The surface covered by this nanobody lay mostly near the C-terminus of its target, a putative PIN-family toxin from Kroppenstedtia eburnea. It comprised an exposed loop, the helices on either side and a piece of the N-terminal strand, with aromatic side chains set among charged ones. All structures and binding effects described here came from computer modelling, and none was measured in an experiment.

Target sequence: MSENQFRVLVDTSALISAMLFRGESRKFLETILEKHRLVLSTFIISETSRVVAKKFPDQLGFWDRQLSQMSFELVYTPEDFSQLDLPQIRDENDLPILASAVISQPDLIVTGDKDFKSPEIQEYFAIYTPGEFLRFFESEE

Starting nanobody: QVQLVESGGGLVQAEGSLRLSCLVSGDVSPTAIYGWYRQAPGKQREFVARILSIYSIKYADSVRGRFTISKDNSKKTLYLQMGSLQPEDTAVYYCRLEDDGDYWGQGTQVTVSS

In silico complex, binder last:
Amino acid sequence: MSENQFRVLVDTSALISAMLFRGESRKFLETILEKHRLVLSTFIISETSRVVAKKFPDQLGFWDRQLSQMSFELVYTPEDFSQLDLPQIRDENDLPILASAVISQPDLIVTGDKDFKSPEIQEYFAIYTPGEFLRFFESEE
Amino acid sequence: QVQLVESGGGLVQAEGSLRLSCLVSGDVSPTAIYGWYRQAPGKQREFVARILSIYSIKYADSVRGRFTISKDNSKKTLYLQMGSLQPEDTAVYYCRLEDDGDYWGQGTQVTVSS
Repeated sequence: MSENQFRVLVDTSALISAMLFRGESRKFLETILEKHRLVLSTFIISETSRVVAKKFPDQLGFWDRQLSQMSFELVYTPEDFSQLDLPQIRDENDLPILASAVISQPDLIVTGDKDFKSPEIQEYFAIYTPGEFLRFFESEE
Repeated sequence: QVQLVESGGGLVQAEGSLRLSCLVSGDVSPTAIYGWYRQAPGKQREFVARILSIYSIKYADSVRGRFTISKDNSKKTLYLQMGSLQPEDTAVYYCRLEDDGDYWGQGTQVTVSS
């Protein structure tokens, strides 16, 4: 049976890896852009841009151009999470990404961060590494 | 190898309720997609519902508001709670699991009498 388009949230490190490097990292993002709906939050955009500017400054122009050419659903990440019911996560630095997911309610999240693979978080969200996403969702056709 | 066994089908009067279960055995990825499909006599198999997570549930329009899909990961069981049943819901109901492979159960008959 044909499945529907999925709304896919991509975390900061997976997005940087997909946009700046070749191979499998890039392929999962291409699958989302071609067959699904990419979801990004204002936190994810600003944090990835900050990391690229600091760690890959020679690629910042390329980064900005690629980001401006992509089609995605944009979700606002509030500065204050206190009113959100957030699942527990070990690393508080992941809270803005988790807040982005609670607000946007994506069908699935692509991340390499194993802290998202906890049983509590997986009750709310389908969590895939880039490799898992390709295995399950990349169609040969 | 993954196996799926449906149960809970039967004969029920219109406006009645049934709860279908699908017991999953074998090694199953936590990222698996679980679903229910049905096939009425002489018709093609059609989508009923699927679940990835609490936030990613989809229903066919014909069952929305009447049917509820859920899963219990600890029991490896997928459920379909069917309410307000009508004769047109009569079909063989199949559970489906998609992970590395694509697996189907043998089906359970649901018959809704008027």

Residues are numbered sequentially along each chain, without an antibody numbering scheme. Mutations were always in the binder, and each design was built from the running best and compared with it.

The first design combined Thr31Asn in CDR1, Ser53Tyr in CDR2 and Asp100Val in CDR3. Thr31 had rested against target Tyr128 and shared a backbone hydrogen bond with it. Ser53 had touched target Phe125 and hydrogen-bonded to the backbone of Tyr124, while Asp100 had formed a salt bridge with target Arg135. Predicted binding was reduced, and no reliable pose emerged. Valine cannot form a salt bridge and tyrosine may have been too bulky, but these effects could not be separated.

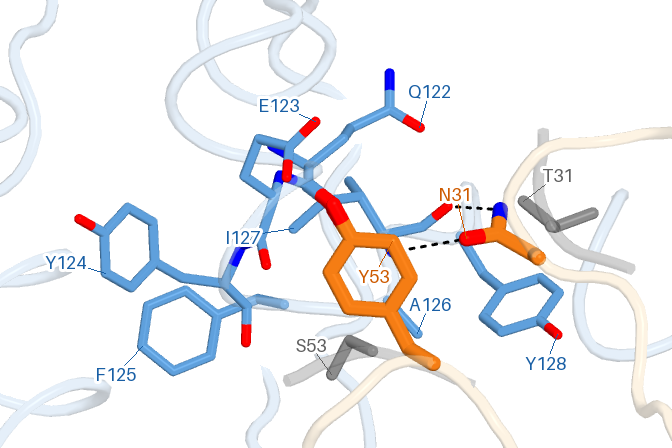
Thr31Asn and Ser53Tyr beside target Gln122 to Tyr128, with old side chains in gray, new ones in orange and target residues in blue. The close-ups each come from a single predicted structure, whose polar contacts are dashed; the text goes by what most predictions agree on, which may be fewer bonds.

Next came Arg50Lys in CDR2, with Arg96Tyr and Asp99Glu in CDR3. Arg50 had lain against target Phe6, Arg96 had no consistent partner, and Asp99 had only grazed target Phe136. The calculation disfavored this design and left its placement uncertain. Lysine lacks arginine's flat guanidinium group, which suits aromatic rings, although either CDR3 mutation could also have mattered.

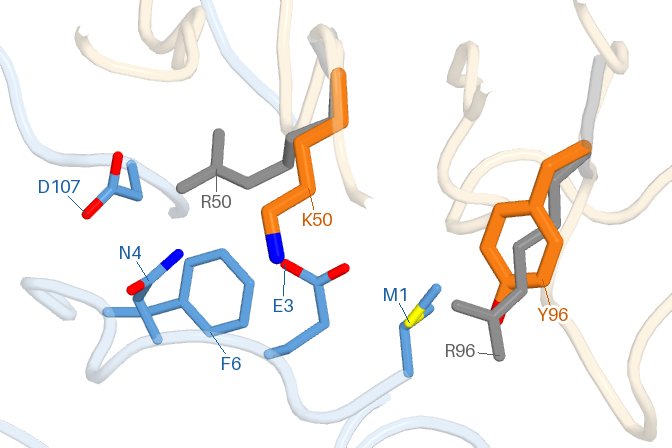
Arg50Lys and Arg96Tyr, overlaid on the earlier design's pose, with target Glu3, Phe6 and Asp107.

Thr31Ile, Ser53Ala and Tyr55Leu were tried together. Thr31 and Ser53 had met target Tyr128, Tyr124 and Phe125, and Tyr55 in CDR2 had leaned on target Gln105, Tyr124 and Phe125. The trio underperformed in silico. With no dependable pose, the cause remained open, though losing an aromatic ring beside two target aromatics was one candidate.

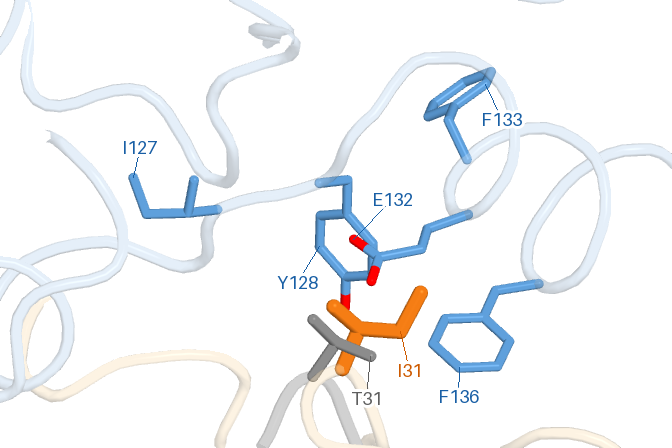
Thr31Ile, superimposed on the earlier design's pose, near target Tyr128, Glu132 and Phe136.

Lys58Arg changed a CDR2 residue that had only brushed target Asn4. It was predicted to boost binding and became the running best. Arg58 formed a salt bridge with target Asp107 and a hydrogen bond to the backbone of Gln5, probably because guanidinium can donate hydrogen bonds in several directions. Elsewhere, binder framework residue Phe47 reached target Glu3. Binder Ser53 lost its hydrogen bond, and binder Ile54 stopped packing against target Glu123.

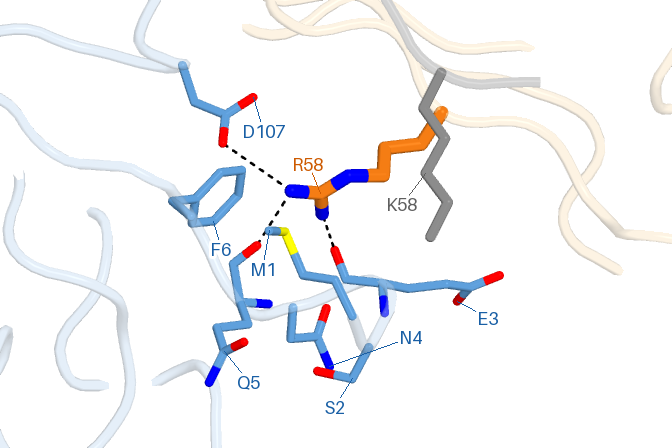
Lys58Arg with target Asn4, Gln5, Phe6 and Asp107.

Arg50Pro, Ser53Ala and Ser56Arg all fell in CDR2. Arg50 had touched target Phe6 and by now hydrogen-bonded to the backbone of Glu3. Ser53 had contacted target Phe125, and Ser56 had hydrogen-bonded to target Asp107. Predicted binding was sharply reduced, and the pose was unresolved. Proline may have distorted the binder's backbone, or arginine may have crowded position 56, but no mutation could be singled out.

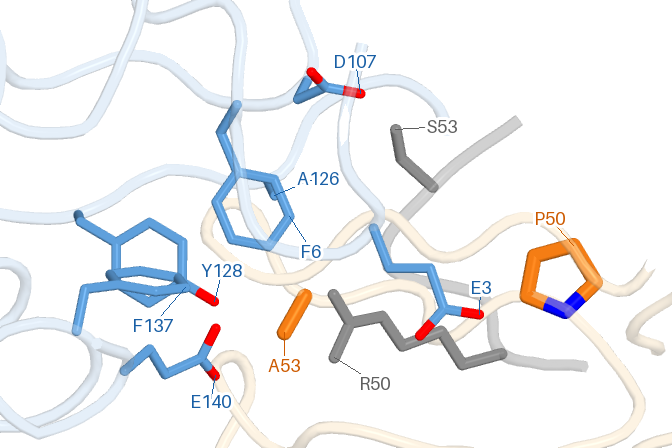
Arg50Pro and Ser53Ala, placed on the earlier design's pose, with target Glu3, Phe6 and Ala126.

Another design joined Ser56Lys, Arg58Leu and Asp99Tyr. Ser56 and Arg58 had both engaged target Asp107, Arg58 had also bonded to the target's Gln5 backbone, and Asp99 had skimmed target Phe136. The calculation strongly disfavored the combination, which had no trustworthy pose. Both of these partners of target Asp107 had been replaced at once, and the added lysine apparently could not compensate.

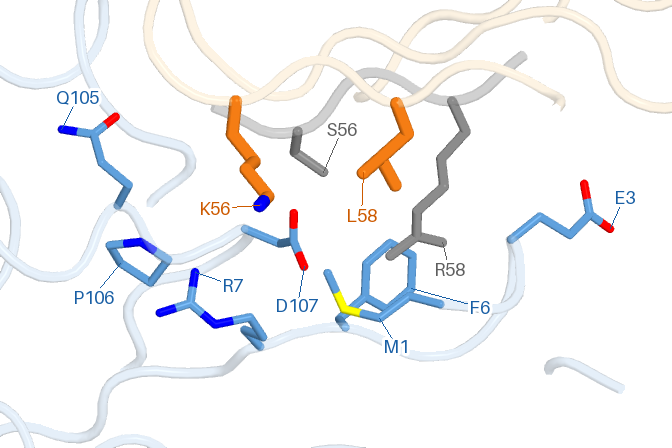
Ser56Lys and Arg58Leu near target Glu3, Phe6 and Asp107.

Arg58Tyr, on its own, replaced the side chain that had linked target Gln5 and Asp107. It was predicted to diminish binding greatly. No convincing complex was found, which suggested that a neutral ring was a poor substitute for a flexible positive charge beside this acidic residue.

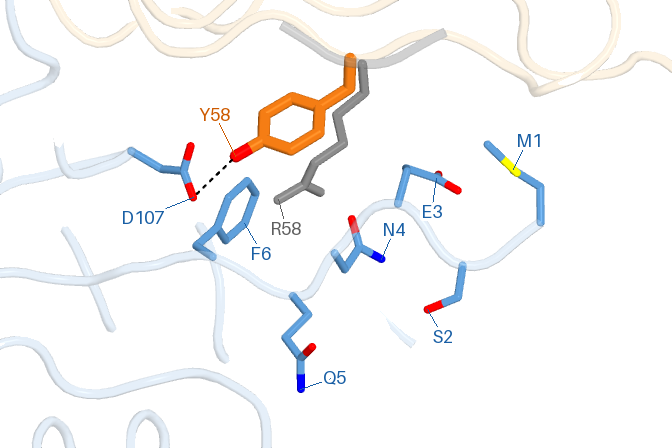
Arg58Tyr with target Glu3, Gln5 and Asp107.

Tyr55Arg exchanged the ring that had nestled against target Gln105 and Phe125 for a charged chain. This design underperformed badly in silico and could not be placed with confidence. Arginine probably could not reproduce the fit of a compact, neutral aromatic ring.

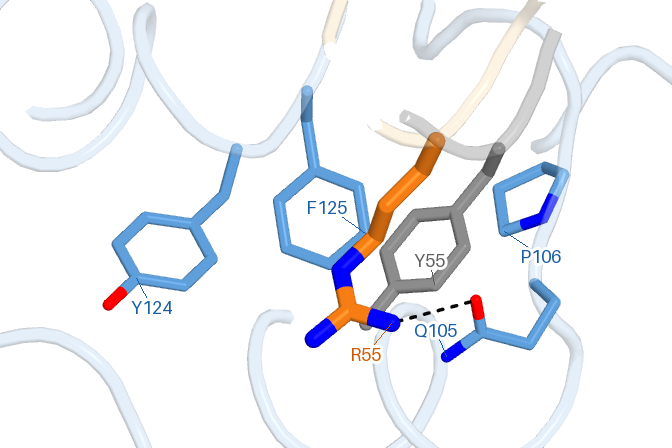
Tyr55Arg beside target Gln105, Tyr124 and Phe125.

Ile54Pro altered a CDR2 residue that had rested on target Tyr124. Predicted binding was essentially unchanged, so the running best was kept. Pro54 touched both Glu123 and Tyr124 of the target, implying that either nonpolar side chain could serve here and that the extra contact added little.

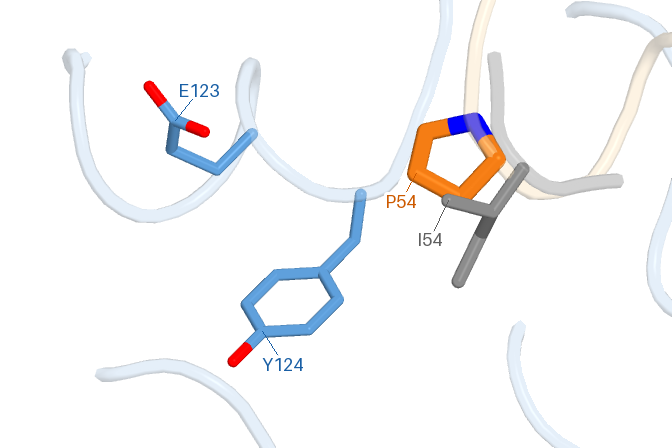
Ile54Pro with target Glu123 and Tyr124.

Leu52Phe enlarged a CDR2 side chain that had sat against target Phe6 and Ala126. Predicted binding fell steeply, with no credible pose. The site was hydrophobic, but it may have lacked room for a rigid ring.

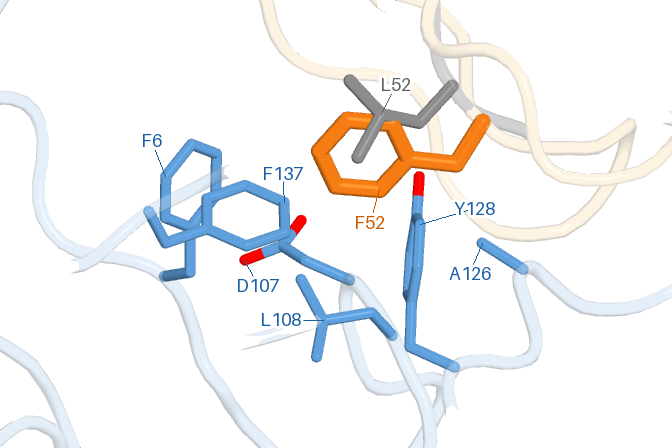
Leu52Phe among target Phe6, Leu108, Ala126 and Tyr128.

Thr31Trp went where threonine had contacted target Tyr128 and Phe136, with a backbone hydrogen bond to the former. It was heavily disfavored by the calculation. The model gave no firm placement, perhaps because the broad indole could not fit while the binder's backbone stayed close to target Tyr128.

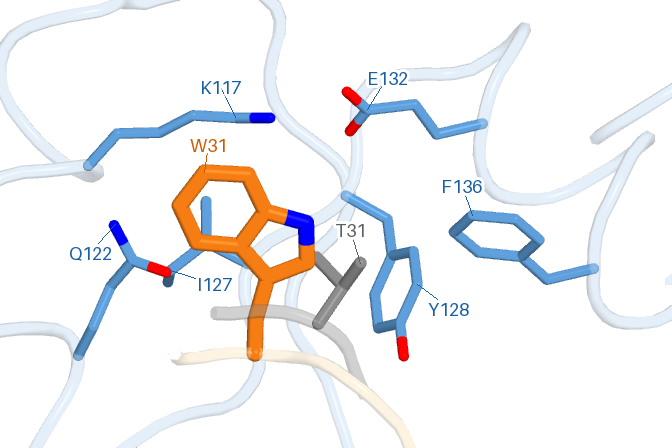
Thr31Trp near target Tyr128, Glu132 and Phe136.

Ser56Asn lengthened the small polar residue that had touched and hydrogen-bonded to target Asp107. The mutation was predicted to diminish binding, and the pose was uncertain. Asparagine can also donate hydrogen bonds, so size or geometry seemed the likelier problem, consistent with the earlier designs carrying arginine or lysine here.

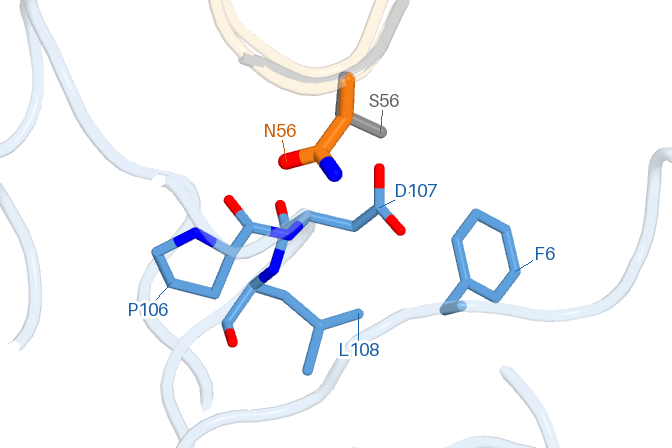
Ser56Asn, laid over the earlier design's pose, with target Pro106, Asp107 and Leu108.

Tyr55Trp offered a larger aromatic where tyrosine had met target Gln105 and Phe125. It underperformed by a wide margin in silico and yielded no reliable complex. Taken with the leucine and arginine designs, this suggested that tyrosine's particular shape mattered more than aromatic character alone.

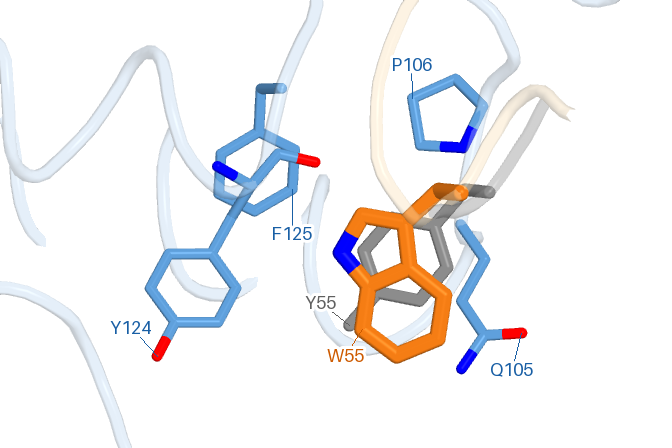
Tyr55Trp beside target Gln105, Tyr124 and Phe125.

Ser53Ala, by itself, removed the hydroxyl from a residue that had lain against target Phe125. Predicted binding was greatly improved, and the mutation joined Lys58Arg in the running best. Ala53 touched both Tyr124 and Phe125 of the target. Binder Ile54 regained its packing and backbone hydrogen bond with target Glu123, and binder Leu52 reached target Tyr128. In exchange, Leu52 left target Phe6, binder Tyr55 left target Gln105, and binder Ser56 lost its hydrogen bond to target Asp107.

The serine hydroxyl had been without its target hydrogen bond since Lys58Arg, so a plain methyl group probably let CDR2 settle more comfortably. Ser53Ala had also appeared in two disfavored designs, showing how companion mutations can mask a useful one.

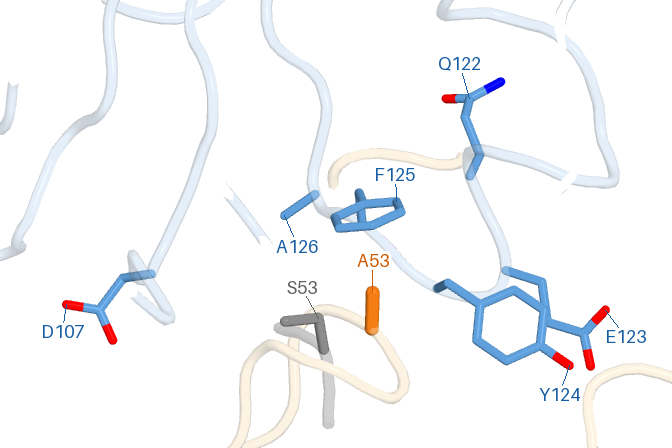
Ser53Ala with target Glu123, Tyr124, Phe125 and Ala126.

Pro30Gly, Thr31Leu and Ala32Gly remodelled CDR1. Pro30 had made glancing contact with target Gln122, Thr31 had engaged target Tyr128 and Phe136, and Ala32 had no regular partner. This design outperformed the running best in silico and replaced it. Leu31 kept threonine's contacts, including the backbone hydrogen bond, and added target Glu132. Gly30 had no lasting contact, Gly32 grazed target Phe136, and binder Ala53 now reached target Ala126. The glycines may have freed the loop to seat leucine, but the three mutations were never tested separately.

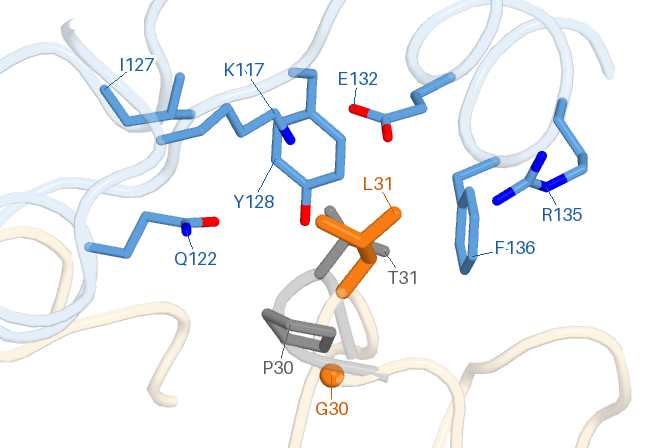
Thr31Leu and Pro30Gly near target Gln122, Tyr128, Glu132 and Phe136.

That design was the overall best, carrying Pro30Gly, Thr31Leu, Ala32Gly, Ser53Ala and Lys58Arg. Its interface was modelled with confidence, and its predicted binding was much improved over the start.

Final nanobody: QVQLVESGGGLVQAEGSLRLSCLVSGDVSGLGIYGWYRQAPGKQREFVARILAIYSIRYADSVRGRFTISKDNSKKTLYLQMGSLQPEDTAVYYCRLEDDGDYWGQGTQVTVSS

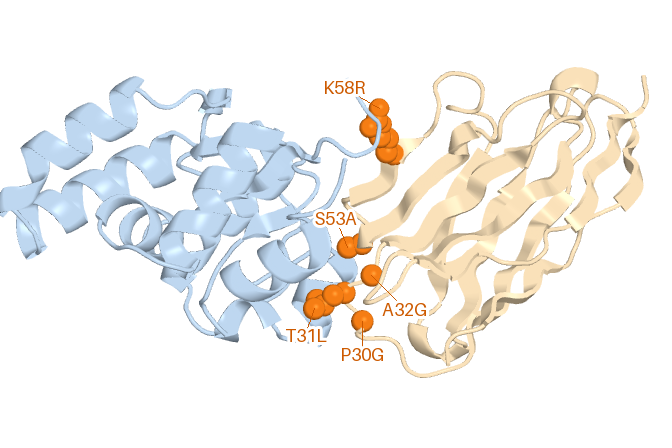
The whole final complex, with the target in pale blue, the binder in pale orange and side chains that differ from the start as orange spheres.

For this target, the predictions favored a binder whose CDR2 fitted closely along target Glu123 to Ala126. That meant leucine at binder position 52, a small nonpolar alanine at 53, isoleucine or proline at 54 and tyrosine at 55, with Ile54 and Tyr55 also making backbone hydrogen bonds in the final model. In CDR1, they favored leucine at 31, flanked by glycines, against target Tyr128 and Phe136. Binder Ile33, never varied, covered target Phe6 and Phe137.

At the polar edges, the favored design placed binder Arg50 and a small Ser56 against target Asp107, and binder Asp100 against target Arg135. Arginine was preferred at binder position 58, although the final model showed Arg50 making the salt bridge to target Asp107 and Arg58 outside the main contacts. The calculations argued against phenylalanine at binder position 52, tryptophan at 31 or 55, arginine at 55, longer side chains at 56 and tyrosine at 58. Overall, they favored a snug fit over added bulk.